# Designing a minibinder against a GYD domain protein

An arginine, long and positively charged, stands beside a patch of small and branched hydrophobic side chains on the GYD domain-containing protein from Trebonia sp. This largely helical site was the target of a 77-residue minibinder.

Target sequence: MSTYLYHLVQTPATLAKLIAAPEDRRQTIEPIYKAVGGSVLGFWYGVGGTDVYVLGDLPDDVVATALATRVTSSGAFSSVTTTKLLTVADMLTALGGSAATAAYRAPGEPA

Starting binder: SKSKEEKAKELEEMMKILLDKPDEEARAWYKKTAAELKEQIKNAKSEEGKEEALSDLFNLVMAMIDLAIEKQKKANQ

All structures and binding effects described here were computed, and none has been tested by experiment. Mutations were made only in the binder, on helix 2 (positions 27 to 38) and helix 3 (positions 54 to 72). Each design was built from, and compared with, the best so far, called the working design.

## Design 1

Histidines went in place of Lys38 and Leu54, and aspartate in place of Ile65. Lys38 had formed a salt bridge with target Asp60, Leu54 had grazed target Val62, and Ile65 had packed against target Ile32, Ala66, Leu67 and Arg70. Predicted affinity decreased sharply, and no reliable pose emerged. Burying a carboxylate among hydrophobic groups was probably costly.

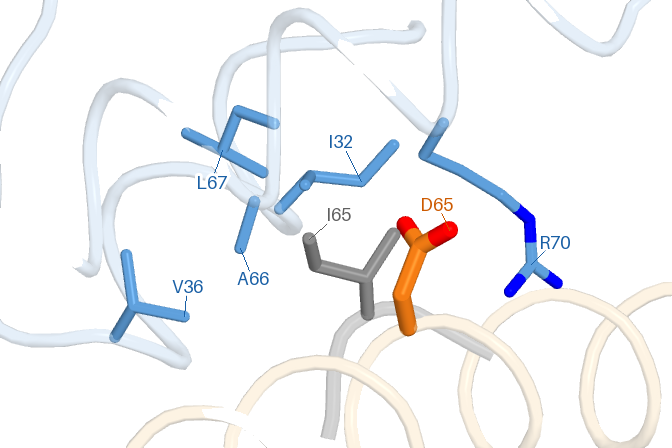
Aspartate in place of Ile65 near target Ile32, Ala66, Leu67 and Arg70, with the old side chain gray, the new one orange and target residues blue. Here and below, any dashes link polar atoms that lie close in one sampled model; the description keeps to bonds found in a majority of the models.

## Design 2

Tryptophan in place of Tyr30, arginine in place of Lys38 and leucine in place of Ala68 altered contacts with target Val36, Asp60 and Ile32, respectively. The design came out behind in the prediction, its placement uncertain. Each side chain grew, so crowding is plausible.

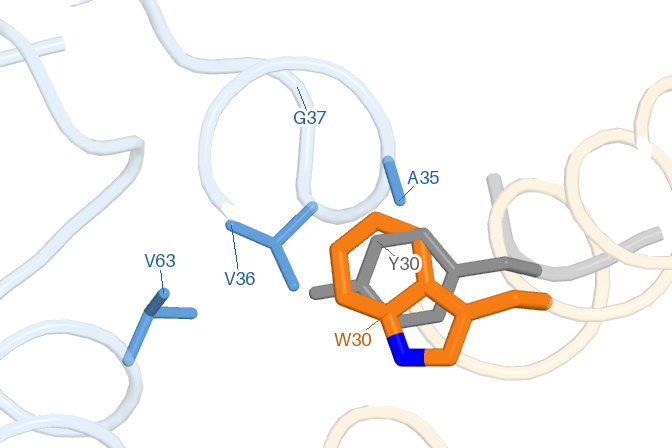
Tryptophan in place of Tyr30, near target Ala35, Val36 and Val63.

## Design 3

Tyrosine took the place of Asp66, salt-bridged to target Arg70, and tryptophan that of Ile69, which lay against target Ile32. The pair was expected to hurt binding and gave no dependable pose. Tyrosine cannot supply aspartate's negative charge, which may have mattered.

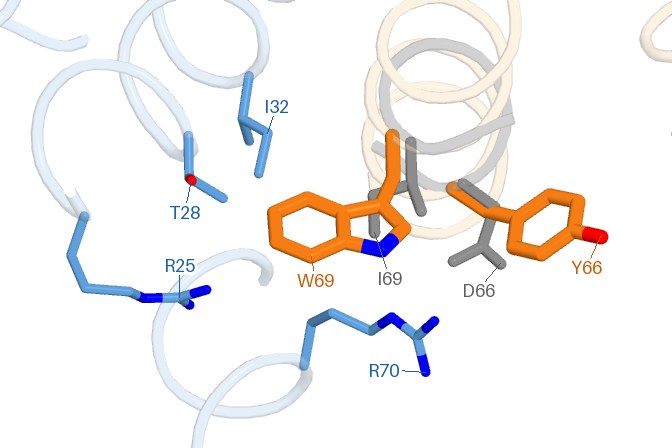
Tyrosine in place of Asp66 and tryptophan in place of Ile69, near target Thr28, Ile32 and Arg70.

## Design 4

Lysine went in place of Arg27, alanine in place of Leu54 and valine in place of Phe58. Arg27 had touched target Lys34 and Ala35, Leu54 had brushed target Val62, and Phe58 had covered target Ala66. This design ranked worse, with an unresolved interface. The smaller side chains perhaps buried too little surface.

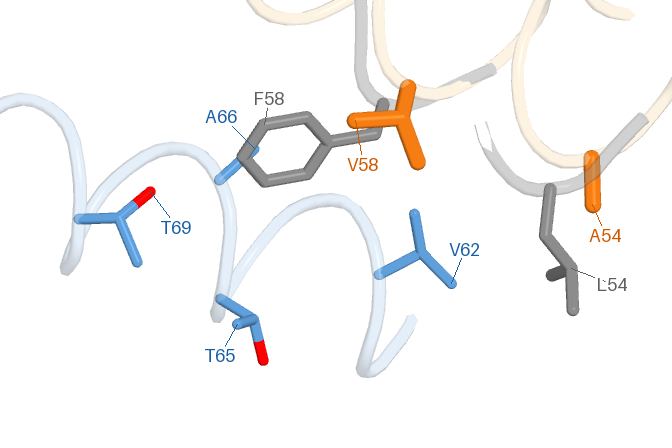
Valine in place of Phe58 and alanine in place of Leu54, near target Val62 and Ala66.

## Design 5

This design had methionine in place of Leu57, tyrosine in place of Met62 and serine in place of Ile65. Leu57 had met target Val62, Met62 had met target Ala66 and Arg70, and Ile65 had sat among target Ile32, Ala66, Leu67 and Arg70. Predicted affinity increased greatly, making this the working design.

Met57 and Tyr62 kept their predecessors' contacts, and Tyr62 added a hydrogen bond to target Thr69. Ser65 only skimmed target Ile32. Elsewhere, binder Leu54, Phe58 and Val61 gained packing on target Val62, Thr65 and Leu67, respectively. Val61 left target Val36, and binder Gln72 lost its hydrogen bond to the backbone of target Thr28. The small serine may have let helix 3 settle differently while tyrosine anchored it, but their contributions cannot be separated.

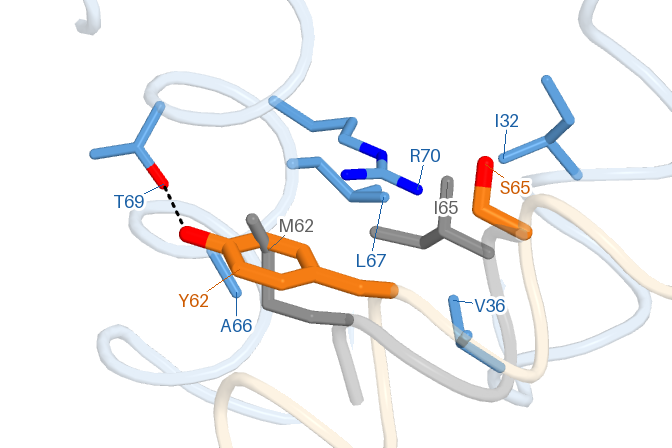
Tyrosine in place of Met62 and serine in place of Ile65, near target Ile32, Ala66, Thr69 and Arg70.

## Design 6

Valines were put in place of Lys38 and Asp66, the partners of target Asp60 and Arg70, and tyrosine in place of Leu54, beside target Val62. The design fell far behind in the prediction and could not be placed reliably. Removing both salt bridges is a likely cause.

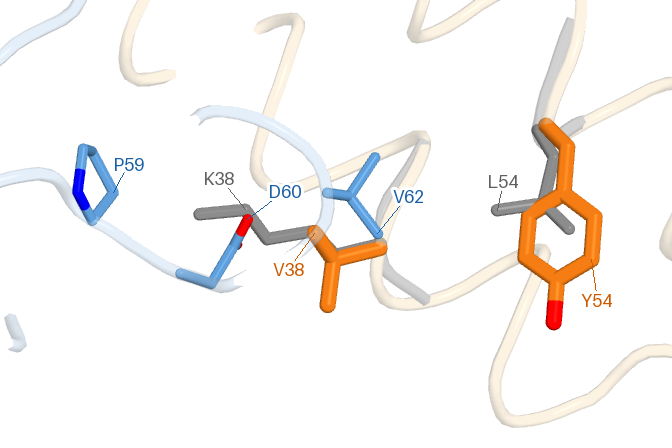
Tyrosine in place of Leu54 and valine in place of Lys38, laid onto the earlier pose near target Asp60 and Val62.

## Design 7

The mutations were threonine in place of Tyr30, leucine in place of Phe58 and tryptophan in place of Val61. Tyr30 had touched target Val36, Phe58 target Val62, Thr65 and Ala66, and Val61 target Val63, Ala66 and Leu67. The design ranked much worse, without a trustworthy pose. Tryptophan may have overfilled valine's space.

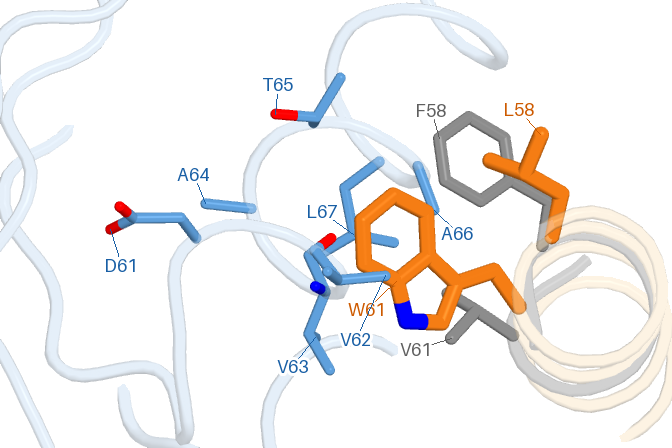
Tryptophan in place of Val61 and leucine in place of Phe58, laid onto the earlier pose near target Val62, Val63, Ala66 and Leu67.

## Design 8

Threonine went in place of Ser65, at the edge of target Ile32; glutamate in place of Asp66, paired with target Arg70; and serine in place of Ala68, against target Pro31 and Ile32. These mutations were expected to hurt badly, and left the pose uncertain. The contacts do not explain so large an effect from such modest changes.

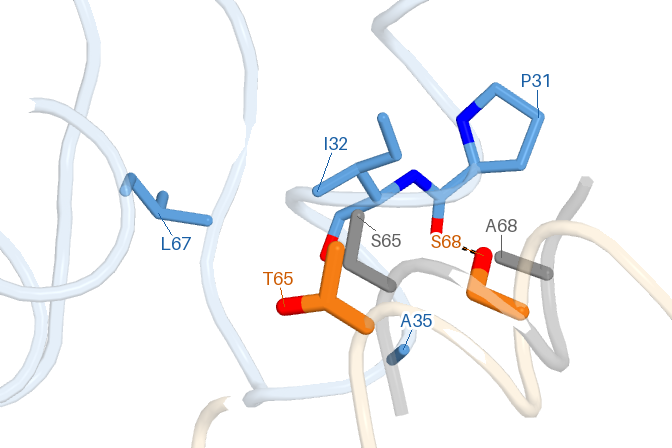
Serine in place of Ala68 and threonine in place of Ser65, near target Pro31, Ile32 and Leu67.

## Design 9

Glutamine in place of Arg27 changed the side chain facing target Lys34 and Ala35, and valine in place of Ala68 the one facing target Pro31 and Ile32. The design came out ahead in the prediction and became the working design.

Gln27 retained only the Lys34 contact, while Val68 kept both of its neighbors. Binder Gln72 moved its hydrogen bond from the backbone of target Gln27 to that of Thr28, and binder Ile69 drew away from target Ile32. Valine's extra methyl groups may have filled the hydrophobic patch better, though glutamine could also have contributed.

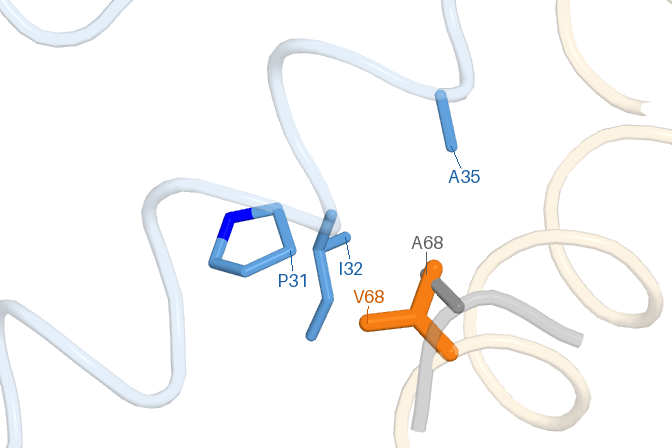
Valine in place of Ala68, near target Pro31, Ile32 and Ala35.

## Design 10

Tryptophan took the place of Gln27, beside target Lys34, and alanine that of Val68, on target Pro31 and Ile32. Predicted affinity decreased steeply, with no credible pose. Alanine had been tolerated earlier, so the bulky tryptophan probably shared responsibility.

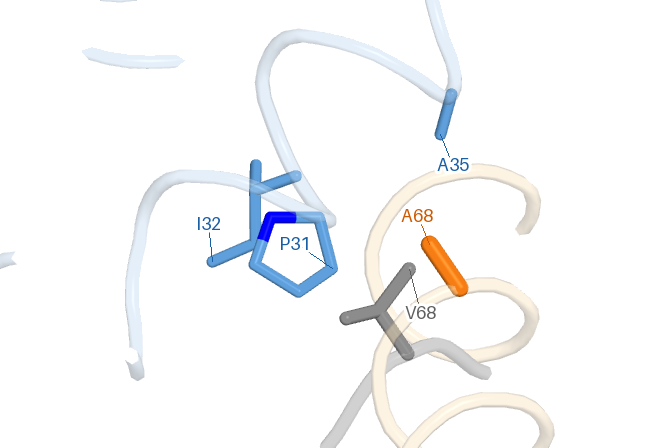
Alanine in place of Val68, near target Pro31, Ile32 and Ala35.

## Design 11

Methionine went in place of Gln27, leucine in place of Phe58 and phenylalanine in place of Tyr62. Gln27 had touched target Lys34, Phe58 had spanned target Val62, Thr65 and Ala66, and Tyr62 had hydrogen-bonded to target Thr69. The design ranked far worse, its binding mode unclear. Phenylalanine lacks the hydroxyl for that bond, one possible reason.

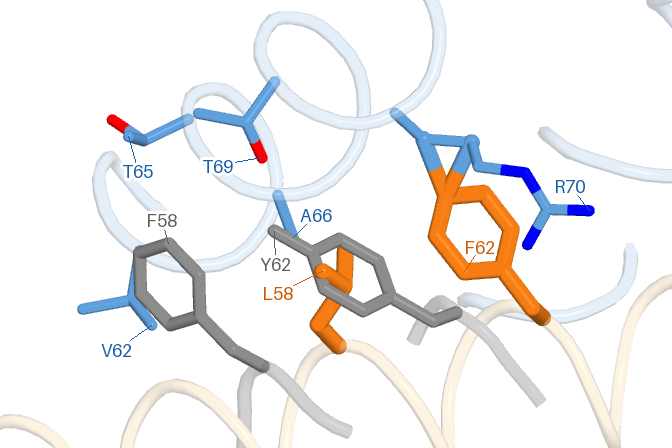
Leucine in place of Phe58 and phenylalanine in place of Tyr62, near target Val62, Ala66, Thr69 and Arg70.

## Design 12

Alanine in place of Phe58, phenylalanine in place of Tyr62 and isoleucine in place of Val68 affected packing on target Ala66, hydrogen bonding to target Thr69 and packing on target Ile32, respectively. The prediction put this design far behind and offered no firm pose. Again the missing hydroxyl was a suspect.

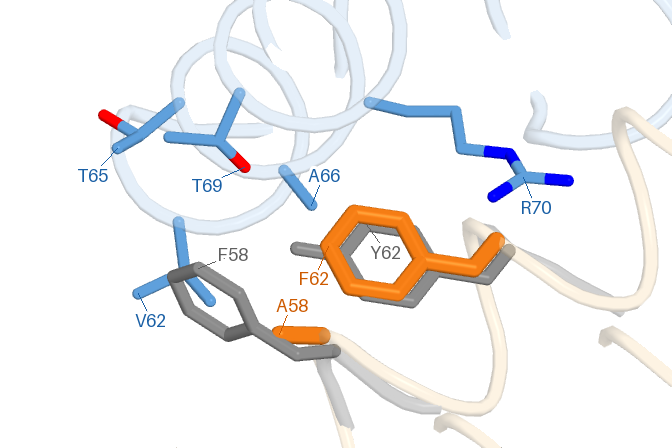
Phenylalanine in place of Tyr62 and alanine in place of Phe58, near target Thr65, Ala66, Thr69 and Arg70.

## Design 13

Three earlier residues returned: leucine in place of Met57 (on target Val62), methionine in place of Tyr62 (on target Ala66, Thr69 and Arg70) and alanine in place of Val68 (on target Pro31 and Ile32). Predicted affinity decreased greatly, and the pose became doubtful. Ser65 remained, suggesting that it was insufficient without these neighbors.

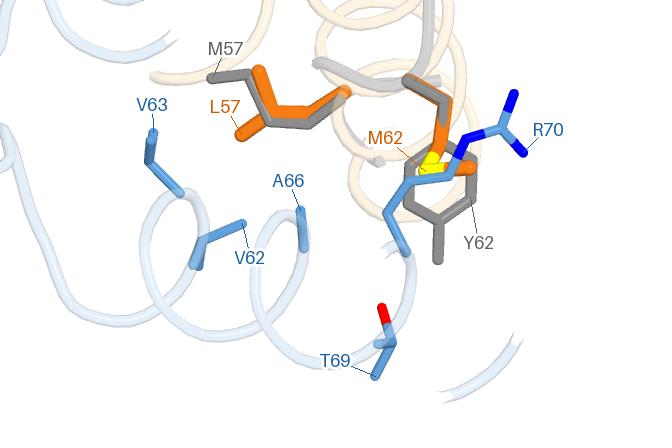
Methionine in place of Tyr62 and leucine in place of Met57, laid onto the earlier pose near target Val62, Thr69 and Arg70.

## Design 14

Tryptophan went in place of Tyr30, which touched target Val36. Glutamine in place of Met57 and tyrosine in place of Phe58 changed residues lying on target Val62. The combination was expected to hurt considerably, and its interface was unresolved. New polar groups may have suited the valine's surface poorly.

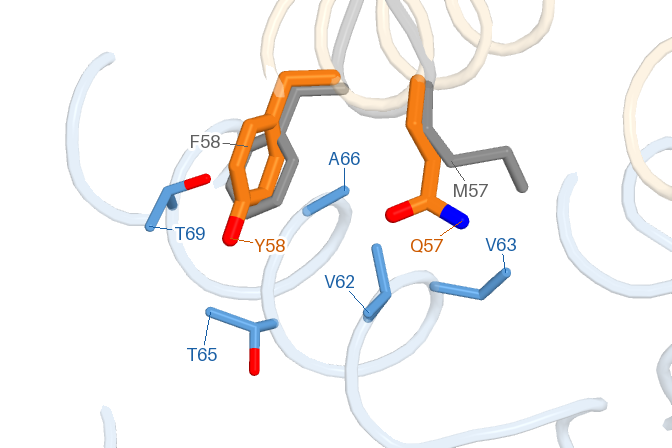
Tyrosine in place of Phe58 and glutamine in place of Met57, laid onto the earlier pose near target Val62, Thr65 and Ala66.

## Design 15

Arginine went in place of Gln27, threonine in place of Phe58 and leucine in place of Ile69. Gln27 had touched target Lys34, Phe58 had covered target Val62, Thr65 and Ala66, and Ile69 had scarcely reached target Ile32. This design ranked better and became the working design.

Leu69 packed against Ile32, and Arg27 touched target Lys34 and Ala35 despite lying near the lysine's like charge. Thr58 kept only Ala66, and binder Met64 lost contact with target Ala35. Leucine's different branching may have improved the fit enough to offset those losses.

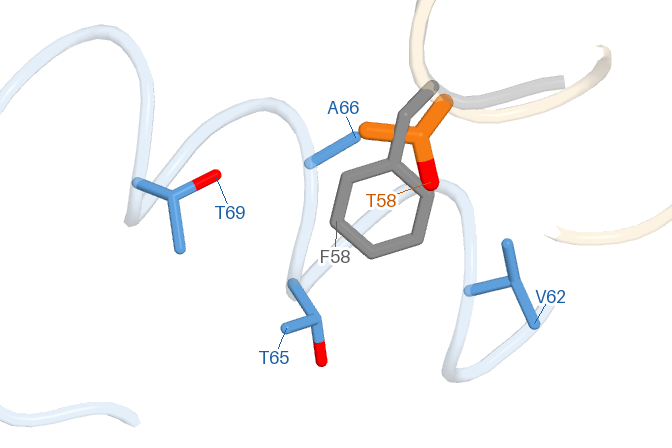
Threonine in place of Phe58, near target Val62, Thr65 and Ala66.

## Design 16

Methionine took the place of Tyr30, on target Val36, while valine in place of Leu54 and tryptophan in place of Met57 reshaped the packing around target Val62. Predicted affinity decreased markedly, and no convincing pose appeared. A rigid indole may not have fitted where flexible methionine did.

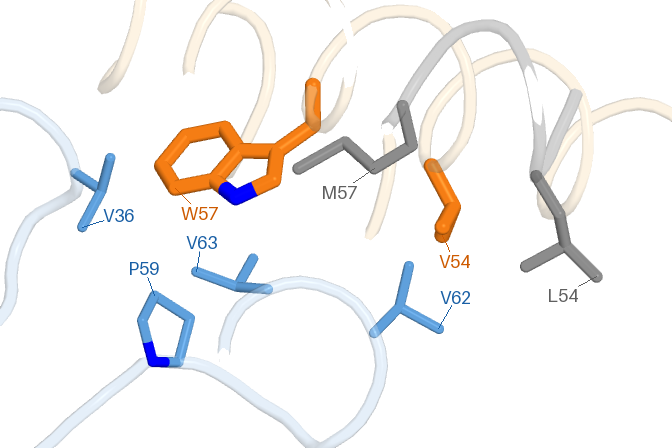
Tryptophan in place of Met57 and valine in place of Leu54, near target Pro59, Val62 and Val63.

## Design 17

Leucine in place of Met57, tyrosine in place of Asp66 and alanine in place of Val68 changed the partners of target Val62, Arg70 and Ile32, respectively. The design came out far behind in the prediction, with uncertain placement. Losing the salt bridge probably compounded thinner hydrophobic packing.

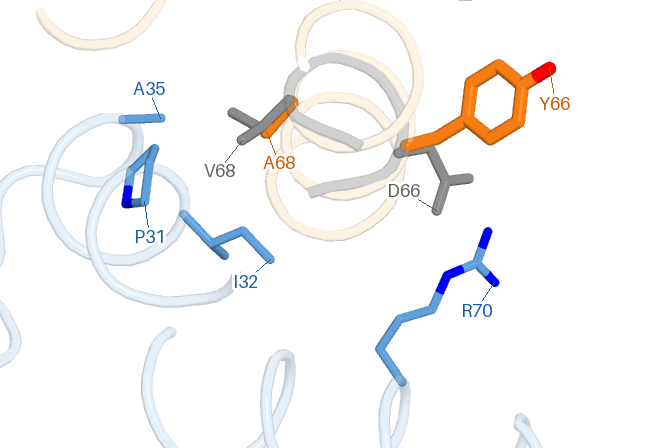
Alanine in place of Val68 and tyrosine in place of Asp66, laid onto the earlier pose near target Pro31, Ile32 and Arg70.

## Design 18

Aspartate went in place of Arg27, alanine in place of Tyr62 and tyrosine in place of Leu69. Arg27 had touched target Lys34 and Ala35, Tyr62 target Ala66, Thr69 and Arg70, and Leu69 target Ile32. The design ranked much worse.

Asp27 formed no salt bridge with Lys34 and only brushed Ala35, which binder Met64 touched again. Ala62 kept just Arg70, and Tyr69 lay against target Thr28 instead of Ile32. Lost packing and the missing hydrogen bond to Thr69 likely explain the decline.

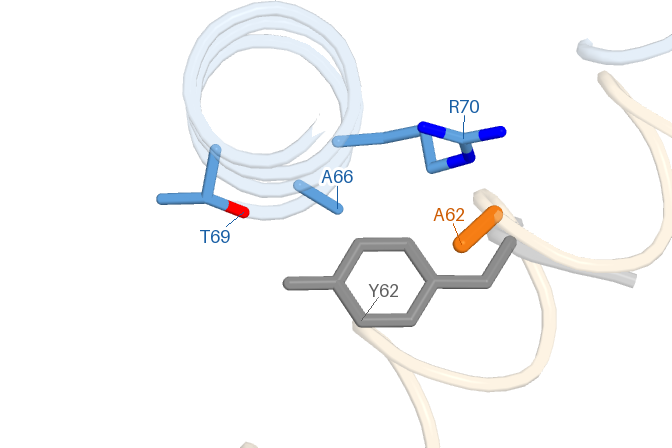
Alanine in place of Tyr62, near target Ala66, Thr69 and Arg70.

## Design 19

Phenylalanines went in place of Tyr62, hydrogen-bonded to target Thr69, and Val68, packed on target Pro31 and Ile32. Asparagine took the place of Gln72, which bonded to the backbone of target Thr28. These mutations were expected to hurt severely, and no reliable pose was found. Both hydrogen bonds may have been lost, one with the hydroxyl and one through shorter reach.

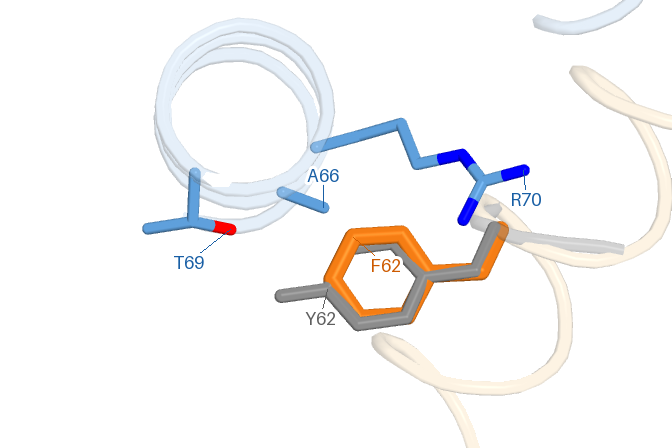
Phenylalanine in place of Tyr62, near target Ala66, Thr69 and Arg70.

## What the target favors

Design 15 was the best overall, with a confidently modeled interface and a predicted affinity far above the start. It carried the new residues Met57, Thr58, Tyr62, Ser65, Val68 and Leu69.

Final binder: SKSKEEKAKELEEMMKILLDKPDEEARAWYKKTAAELKEQIKNAKSEEGKEEALSDMTNLVYAMSDLVLEKQKKANQ

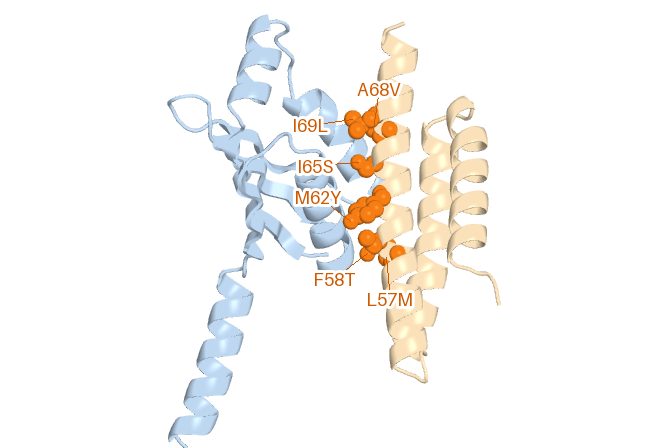
The final complex, with the target pale blue, the binder pale orange and side chains that differ from the start as orange spheres.

Because mutations came in groups, preferences at single positions remain inferences. The predictions favor tyrosine at binder position 62, packing on target Ala66 and Arg70 and hydrogen-bonding to Thr69, together with a small serine at 65. They favor medium-sized hydrophobic side chains along helix 3: Leu54 and Met57 against target Val62, Val61 against target Val63, Ala66 and Leu67, and Val68 and Leu69 against target Ile32. Threonine sufficed at 58.

Around this core, the favored design kept binder Arg27 and Tyr30 on target Lys34 to Val36, binder Gln72 on the backbone of target Thr28, and salt bridges from binder Lys38 and Asp66 to target Asp60 and Arg70. The predictions argue against disturbing those bridges, removing the Tyr62 hydroxyl, burying a charge at 65, or introducing large aromatic rings at 54, 57, 61, 68 or 69.